# Minibinder variants against bacteriophage Gp15 protein

The starting design is a 91-residue minibinder that lies against bacteriophage Gp15 protein with an N-terminal loop and three helices.

Target sequence: MIGQLPKELNINGVKRAIRSDFRVALLIFQAWNDPELTEQEKSIVMLDCLYEDLETATEEDYQTLLEQAVCFLNGGEDSQQQKQPKKTMDWEQDEKLIFSAVNKVANIETRAVEYLHWWTFLSYFNEIGEGLFTTVLNIRSKQNKGKKLDKAEKDFYRENKSLIDLKHKYSAEEQAEIDKLNELLNS

Starting design: MFFIDGNKDILNGKYSLDEMLELFSEGGSALLKFLVRVLKEFKKSGIKKSESEIKIITIIINYVKNSKKYKKPPTKEQLELVKELEKLIKE

Folding the sequences together gives this model.
């Protein structure tokens, strides 16, 4: 349905209410970014956060629940036929920049409203204009593609490296393995 | 930007919900920590706990408490997180 902001998803003929506020979606994406969570654990968080009530759901609904949740979180796109894009953003690292840019588009403090549909938040986010956050995104995109930064971008990057460089998240186990390898290589 | 890859995750339907929950019993503290965060954020936002949320969290709590009988005893951290989850699901 063109122009609809869904507040329920169709799961095998049953309409199931969802928590469509953008804050819930951001929690789910925070789980997806957590290196300590297994893929199965991320799925549990998604279902628990997104659907208001699954008491009547059966084992036969499970795959559809996951597929419909992913589709909703991706803005209505079928993610099974999409390649994962190269990362240019981390919403936890970029939180202040994102809300500054989004609030400018929305002309409100989005964190202060009682409800904002996830797709409406995405619409604001996709319409962010020139500014600090889009400068950061452009530099990251060029670095991902191996493209040269122009003089202004190089100067900005040098002055803002800690803001721009995406912090690589490792589990505690992964970090310990990296530390062990670094000791061996640098000893 | 905001993207979940449906092809990389456990979205192929290979596991039942019960089998999925059994796999979690072998996890560390990460799921417990994240569920604590979820419940705290729901409280701040005024979002009511669903019956399915309480059921899922209770199942996870029970798997952690029972794991010492046939796998590993729960760590001190896991037990503290379970206590906090039990407190949060009561309100």
């Amino acid at each position: 349905m063109i122009g609809q902001l869904p507040k329920e998803l169709n799961i095998n003929g049953v309409k199931r209410a969802i928590r469509s506020d953008f804050r819930v979606a951001l929690l789910i994406f925070q789980a997806w970014n957590d290196p300590e969570l297994t893929e199965q654990e991320k799925s549990i968080v998604m279902l628990d956060c997104l659907y208001e009530d699954l008491e009547t759901a059966t084992e036969e609904d499970y795959q559809t629940l996951l597929e419909q949740a992913v589709c909703f979180l991706n803005g209505g796109e079928d993610s099974q036929q999409q390649k994962q894009p190269k990362k240019t953003m981390d919403w936890e690292q970029d939180e202040k920049l994102i809300f500054s840019a989004v609030n400018k588009v929305a002309n409100i403090e989005t964190r202060a409203v009682e409800y904002l549909h996830w797709w409406t938040f995405l619409s604001y986010f996709n319409e962010i204009g020139e500014g600090l956050f889009t400068t950061v995104l452009n530099i990251r995109s060029k670095q991902n593609k191996g493209k040269k930064l122009d003089k202004a971008e190089k100067d900005f990057y040098r002055e803002n490296k800690s803001l721009i460089d995406l912090k690589h998240k490792y589990s505690a186990e992964e970090q310990a393995e990296i530390d062990k390898l670094n000791e061996l290589l640098n000893s | 930007m905001f993207f979940i890859d449906g092809n990389k995750d456990i979205l192929n339907g290979k596991y039942s919900l019960d089998e999925m929950l059994e796999l979690f019993s072998e996890g560390g503290s990460a799921l417990l920590k994240f569920l604590v965060r979820v419940l705290k954020e729901f409280k701040k936002s005024g979002i009511k706990k669903s019956e399915s949320e309480i059921k899922i969290i209770t199942i996870i709590i029970n798997y952690v408490k029972n794991s010492k009988k046939y796998k590993k005893p729960p760590t001190k951290e896991q037990l503290e997180l379970v206590k906090e989850l039990e407190k949060l699901i009561k309100e």

The binder's loop sets Phe2 and Ile4 among aromatic and aliphatic target side chains. Helix 1 covers target Gln40 and Ile44, helix 2 crosses target Leu27, Glu41 and Cys49, and helix 3 reaches target Arg19 and Glu55. All structures and outcomes here come from computational prediction, and none from laboratory measurement.

Each candidate applies binder substitutions to the working design, the best so far. They carry forward only if the candidate ranks better.

## The N-terminal loop

Candidate 1 is p.Phe2Asn, replacing a ring nestled among target Phe29, Trp91, Trp118 and Phe121. The ranking is essentially unchanged. Asn2 only grazes target Asn74, but binder Phe3 moves onto target Phe29 and Trp91, which may compensate.

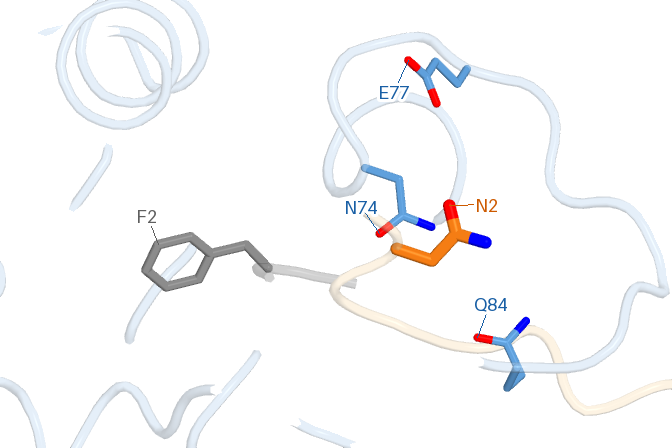
p.Phe2Asn, with the old side chain in gray, the new one in orange, and target Asn74, Glu77 and Gln84 in blue. The close-ups each come from a single predicted structure, whose polar contacts are dashed; only those that persist from model to model count as bonds in the text.

Candidate 2 combines p.Ile4Pro and p.Leu11Ile. Ile4 contacts target Phe29, Trp32, Val70 and Leu73, with a backbone hydrogen bond to Asn74; binder Leu11 touches target Leu66. Predicted affinity holds steady. Pro4 keeps only target Trp32, while Ile11 reaches target Gln63, Glu67 and Val70, so gains may offset losses.

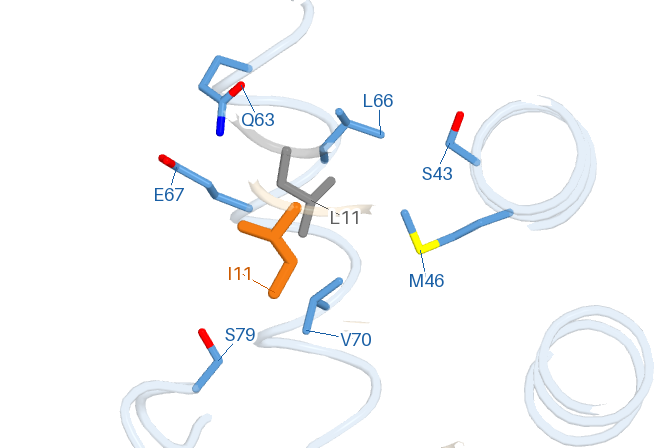
p.Leu11Ile beside target Gln63, Leu66, Glu67 and Val70.

## The helices and the loop at position 4

Candidate 3 pairs p.Ala30Leu in helix 2 with p.Tyr63Ser in helix 3. Ala30 rests on target Glu36, and Tyr63 has no consistent partner. It ranks better and becomes the working design. In a shifted pose, Leu30 meets target Glu41 and Ile44, and Ser63 hydrogen-bonds to target Arg19. Either the added packing or the polar contact could be responsible.

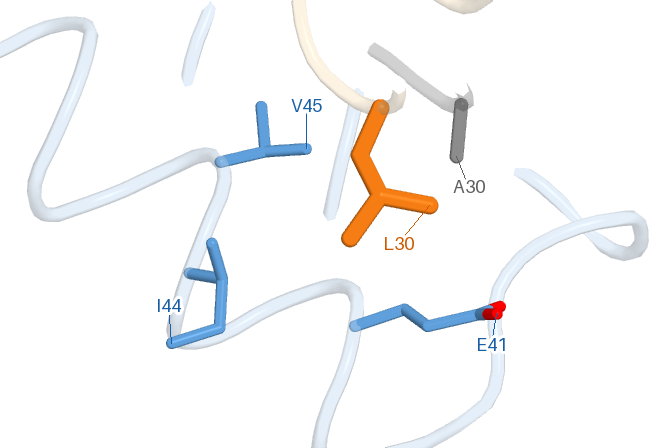
p.Ala30Leu with target Glu41, Ile44 and Val45.

Candidate 4 alters helix 3 with p.Glu53Lys and p.Lys69Ala. Glu53 lies against target Arg23, near Glu95; binder Lys69 hydrogen-bonds to the backbone of target Asp48, near Arg19. Predicted affinity falls steeply. Lys53 finds target Gln30 and Trp91, while Ala69 hardly reaches the target. The charge reversal or the lost hydrogen bond may unseat the helix.

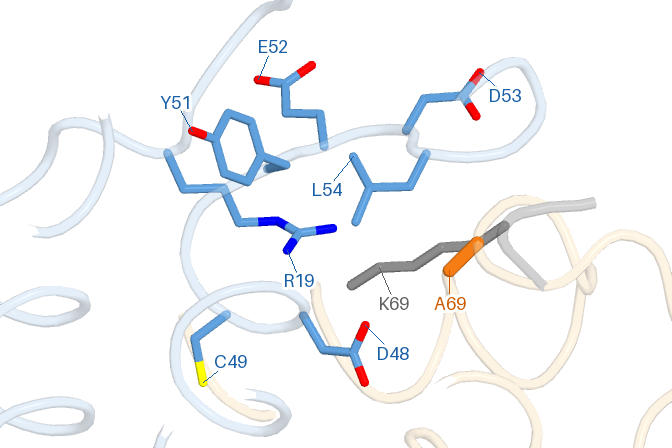
p.Lys69Ala with target Arg19, Asp48 and Leu54.

Candidate 5 carries p.Leu31Gly in helix 2 and p.Lys69Arg, both replacing residues that touch target Asp48. It ranks far worse. The Gly31 backbone hydrogen-bonds to target Glu41, and Arg69 has no stable contact. This pose may depend on the contacts around target Asp48, though the two effects cannot be separated.

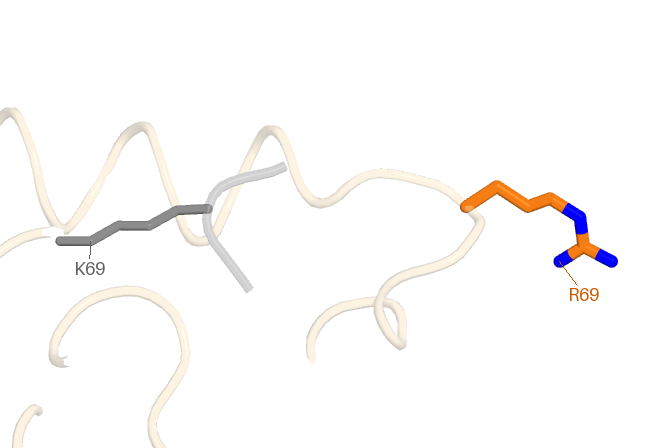
p.Lys69Arg, with the old binder overlaid on the new pose.

Candidate 6 joins p.Ile4Gln to p.Leu30Ala. Ile4 occupies the hydrophobic patch around target Phe29, and Leu30 leans on target Glu41 and Ile44. Predicted affinity falls. The pose shifts, Gln4 merely skims the surface, and Ala30 returns to target Glu36. A polar amide is plausibly a poor match for the patch.

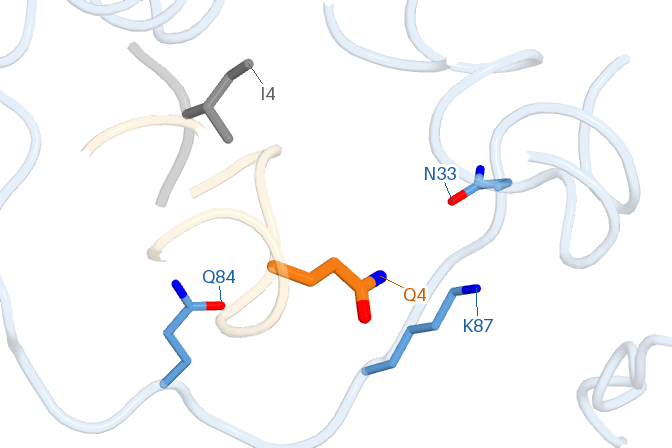
p.Ile4Gln near target Asn33, Gln84 and Lys87.

Candidate 7 introduces p.Leu30Arg and, in helix 3, p.Ser52Leu. Leu30 contacts target Glu41 and Ile44, while Ser52 hydrogen-bonds to the backbone of target Val113. The ranking is much worse. Arg30 forms a salt bridge with target Glu41, but Leu52 scarcely touches the target. Losing the serine hydroxyl may cost more than the bridge returns.

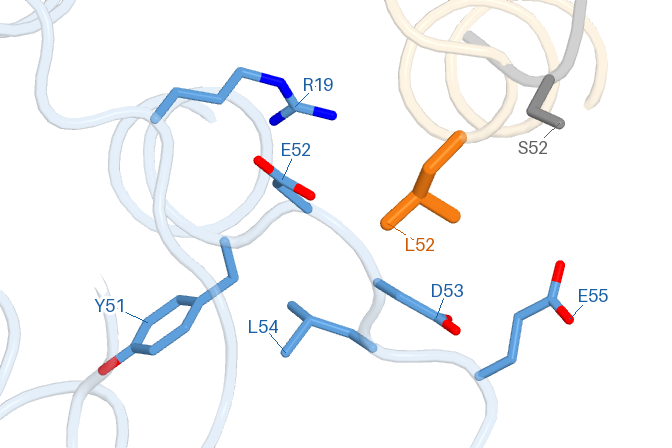
p.Ser52Leu with target Asp53, Leu54 and Glu55.

Candidate 8 combines p.Ile4Arg, at the patch around target Phe29, with p.Phe34Ala in helix 2. Phe34 covers target Leu27, Gln30, Ala31 and Val45. Predicted affinity drops sharply. The binder cannot be placed reliably, so there are no new contacts to interpret. A charge in one nonpolar site and a missing ring in another could both contribute.

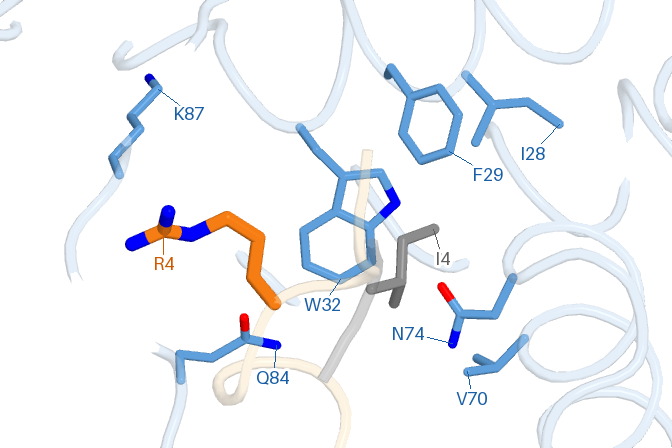
p.Ile4Arg with target Phe29, Trp32, Val70 and Asn74.

Candidate 9 makes p.Leu23Ala in helix 1 together with p.Leu30Ala. Leu23 touches target Gln40 and Ile44; binder Leu30 touches target Glu41 and Ile44. Predicted affinity rises, and both substitutions enter the working design. The pose shifts, leaving Ala23 on target Gln40 and Ala30 on target Glu36. Less bulk may let the helices settle around target Ile44, although neither substitution is tested alone.

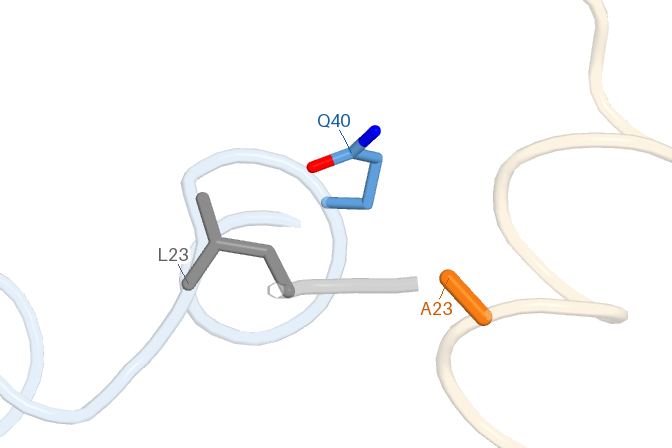
p.Leu23Ala next to target Gln40.

## The loop contacts

Candidate 10 has p.Ile4Phe and p.Asn12His. Ile4 sits between target Phe29, Trp32, Val70 and Leu73, whereas binder Asn12 brushes target Gln63. It ranks worse. Phe4 retains the old contacts and adds target Met46, and His12 stays peripheral, but binder Phe2 loses target Leu26, Met89 and Phe121. The larger ring may displace the neighbouring loop.

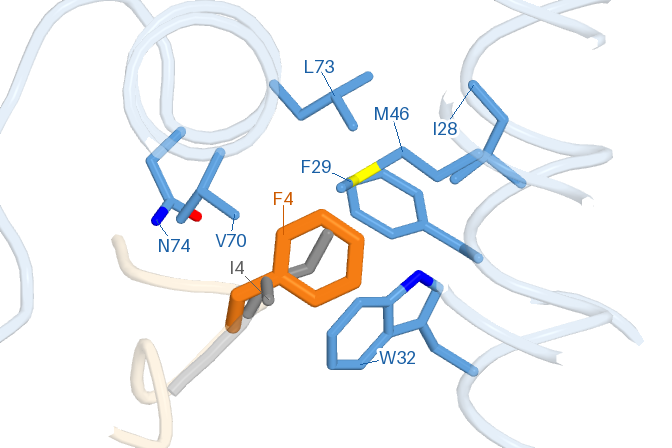
p.Ile4Phe among target Phe29, Trp32, Met46 and Leu73.

Candidate 11 consists of p.Phe3Tyr and p.Lys48Arg. Phe3 lies on target Asn74 and Pro85; binder Lys48, in the loop after helix 2, hydrogen-bonds through its backbone to target Arg19. Predicted affinity declines. Tyr3 contacts target Asn74 and Gln84, Arg48 preserves the bond, and binder Asp5 leaves target Gln84. These small differences do not explain the result.

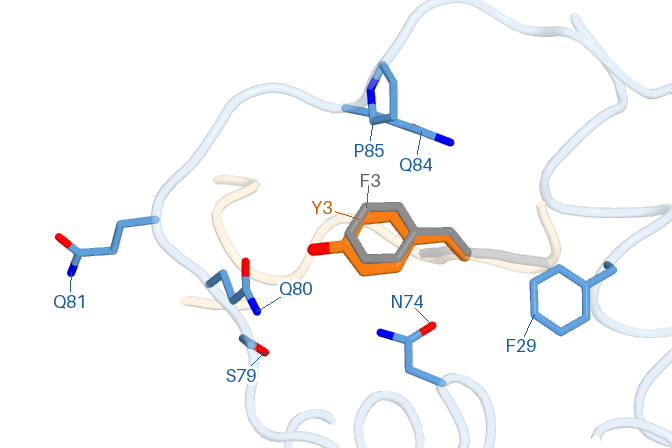
p.Phe3Tyr beside target Asn74, Gln84 and Pro85.

Candidate 12 couples p.Ile10Asn with p.Ser16Ile, both ahead of helix 1. Ile10 contacts target Trp32, Glu39 and Ser43, and binder Ser16 just reaches target Tyr62. The candidate ranks worse. Asn10 makes little contact, while Ile16 engages target Ala57, Thr58, Tyr62 and Leu65 in a shifted pose. That gain may not repay the packing lost earlier in the loop.

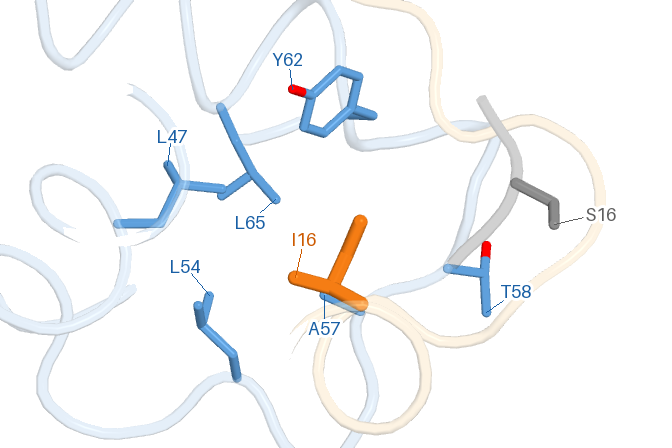
p.Ser16Ile with target Ala57, Thr58, Tyr62 and Leu65.

## The helical face and adjoining loop

Candidate 13 is p.Glu53Gln in helix 3. Glu53 now forms a salt bridge with target Arg19 but also lies against the like-charged Asp48. Predicted affinity stays about level. Gln53 hydrogen-bonds to both, so relief from repulsion probably balances the lost bridge.

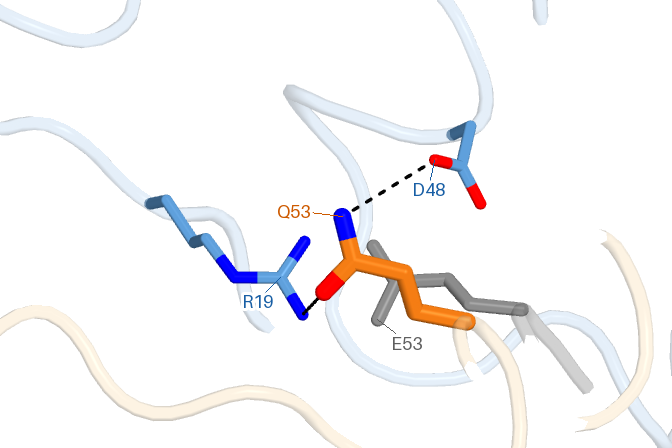
p.Glu53Gln with target Arg19 and Asp48.

Candidate 14 changes helix 2 with p.Leu31Ser and p.Leu35Val. Leu31 rests on target Glu41, and Leu35 has no regular target contact. It ranks far worse. Ser31 hydrogen-bonds to target Glu41, and Val35 stays off the interface. The contacts offer no clear cause, though valine's lower helix propensity or poorer internal packing might disturb the fold.

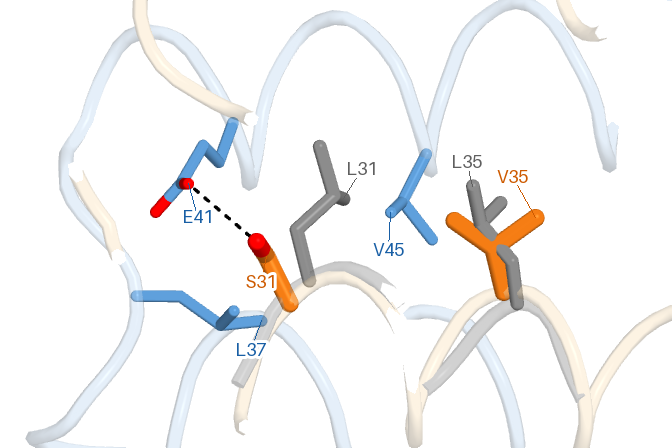
p.Leu31Ser and p.Leu35Val with target Leu37, Glu41 and Val45.

Candidate 15 brings p.Phe3Thr and, in helix 1, p.Met20Phe. Phe3 touches target Asn74 and Pro85, while binder Met20 spans target Gln40, Ile44 and Tyr62. Predicted affinity falls. Thr3 makes only glancing contacts, and Phe20 keeps just target Ile44. A rigid ring may fit less well than flexible methionine, and the smaller loop residue may also matter.

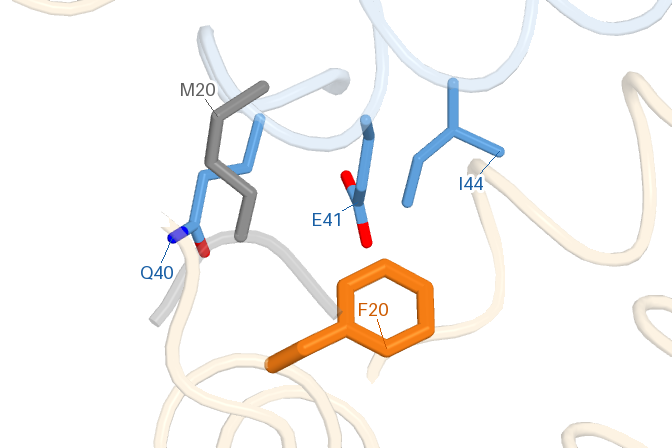
p.Met20Phe near target Gln40, Glu41 and Ile44.

Candidate 16 applies p.Leu31Gly alone, removing the side chain that lies on target Glu41. It ranks better and is adopted as the working design. Gly31 makes almost no contact, but binder Leu21 gains target Ile44 and binder Phe24 gains target Glu41. The freed space probably lets helix 1 approach. Candidate 5 includes the same substitution, so its decline likely reflects p.Lys69Arg or the different background.

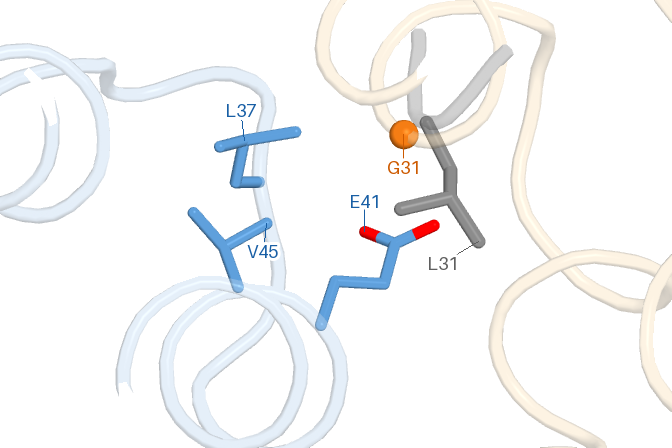
p.Leu31Gly with target Leu37, Glu41 and Val45.

Candidate 17 pairs p.Gly6Leu in the loop with p.Ala23His. The Gly6 backbone hydrogen-bonds to target Ser79, and Ala23 touches target Gln40. The ranking hardly moves. Leu6 reaches target Trp32, Leu66 and Val70, and His23 hydrogen-bonds to target Thr38. The cost of rearranging the loop may cancel these additions.

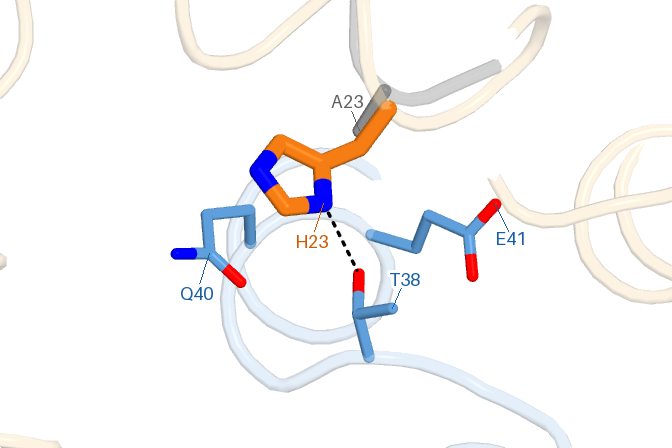
p.Ala23His beside target Thr38, Gln40 and Glu41.

Candidate 18 makes two loop substitutions, p.Gly6Pro and p.Tyr15Met. Gly6 bonds to target Ser79, and Tyr15 leans on target Gln40. Predicted affinity is about the same. Pro6 grazes target Val70, and Met15 retains target Gln40. Binder Phe2 loses several contacts while Phe3 picks up target Phe29, again suggesting compensation.

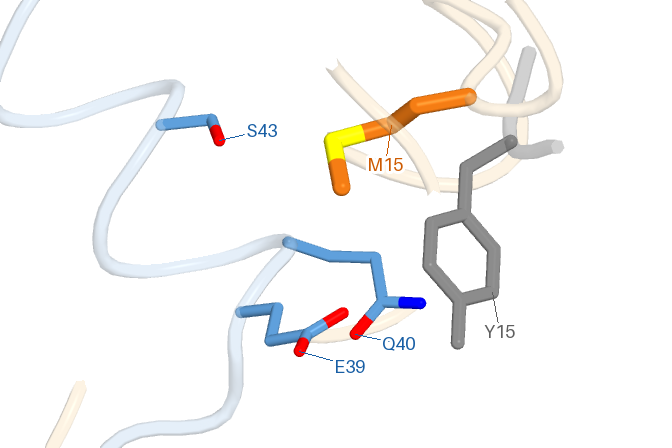
p.Tyr15Met with target Glu39, Gln40 and Ser43.

## The whole interface

Candidate 16 is the best overall. It ranks far better than the start, with a confidently predicted interface, and differs by p.Leu23Ala, p.Leu31Gly and p.Tyr63Ser. Position 30 is alanine again.

Final design: MFFIDGNKDILNGKYSLDEMLEAFSEGGSAGLKFLVRVLKEFKKSGIKKSESEIKIITIIINSVKNSKKYKKPPTKEQLELVKELEKLIKE

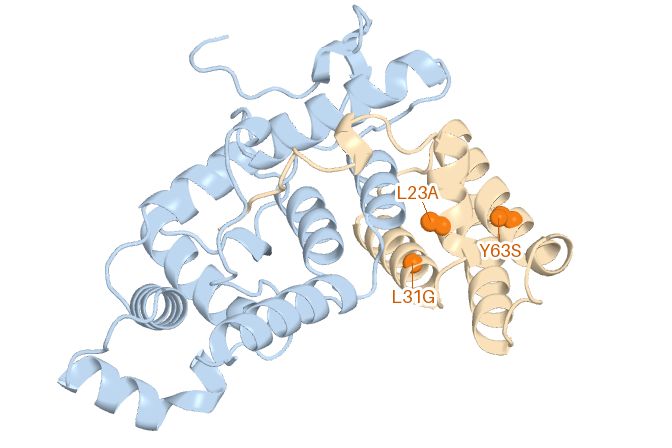
The final complex, with the target in pale blue, the binder in pale orange and side chains that differ from the start as orange spheres.

The predictions favor a hydrophobic N-terminal loop: an aromatic ring from binder position 2 or 3 against target Phe29 and Trp91, and a medium-sized nonpolar residue such as Ile4 by target Trp32. Candidates with glutamine, arginine or phenylalanine at position 4 all rank lower, though each has a second substitution.

Along the binder's helices, the favored pattern has hydrophobic Met20, Leu21 and Phe24 around target Ile44, Phe34 over target Ala31 and Val45, and small residues at binder positions 23, 30 and 31. Of these, only Gly31 is supported by an isolated substitution. Polar residues suit helix 3, with Ser52 near target Asp53, and glutamate or glutamine at binder position 53 facing target Arg19.

Paired substitutions also caution against stripping the binder's packing at Ile10 or Phe34, reversing the charge at position 53, or disturbing Leu35. Added contacts alone do not reliably raise predicted affinity; leaving room for the existing hydrophobic residues to seat appears to count for more.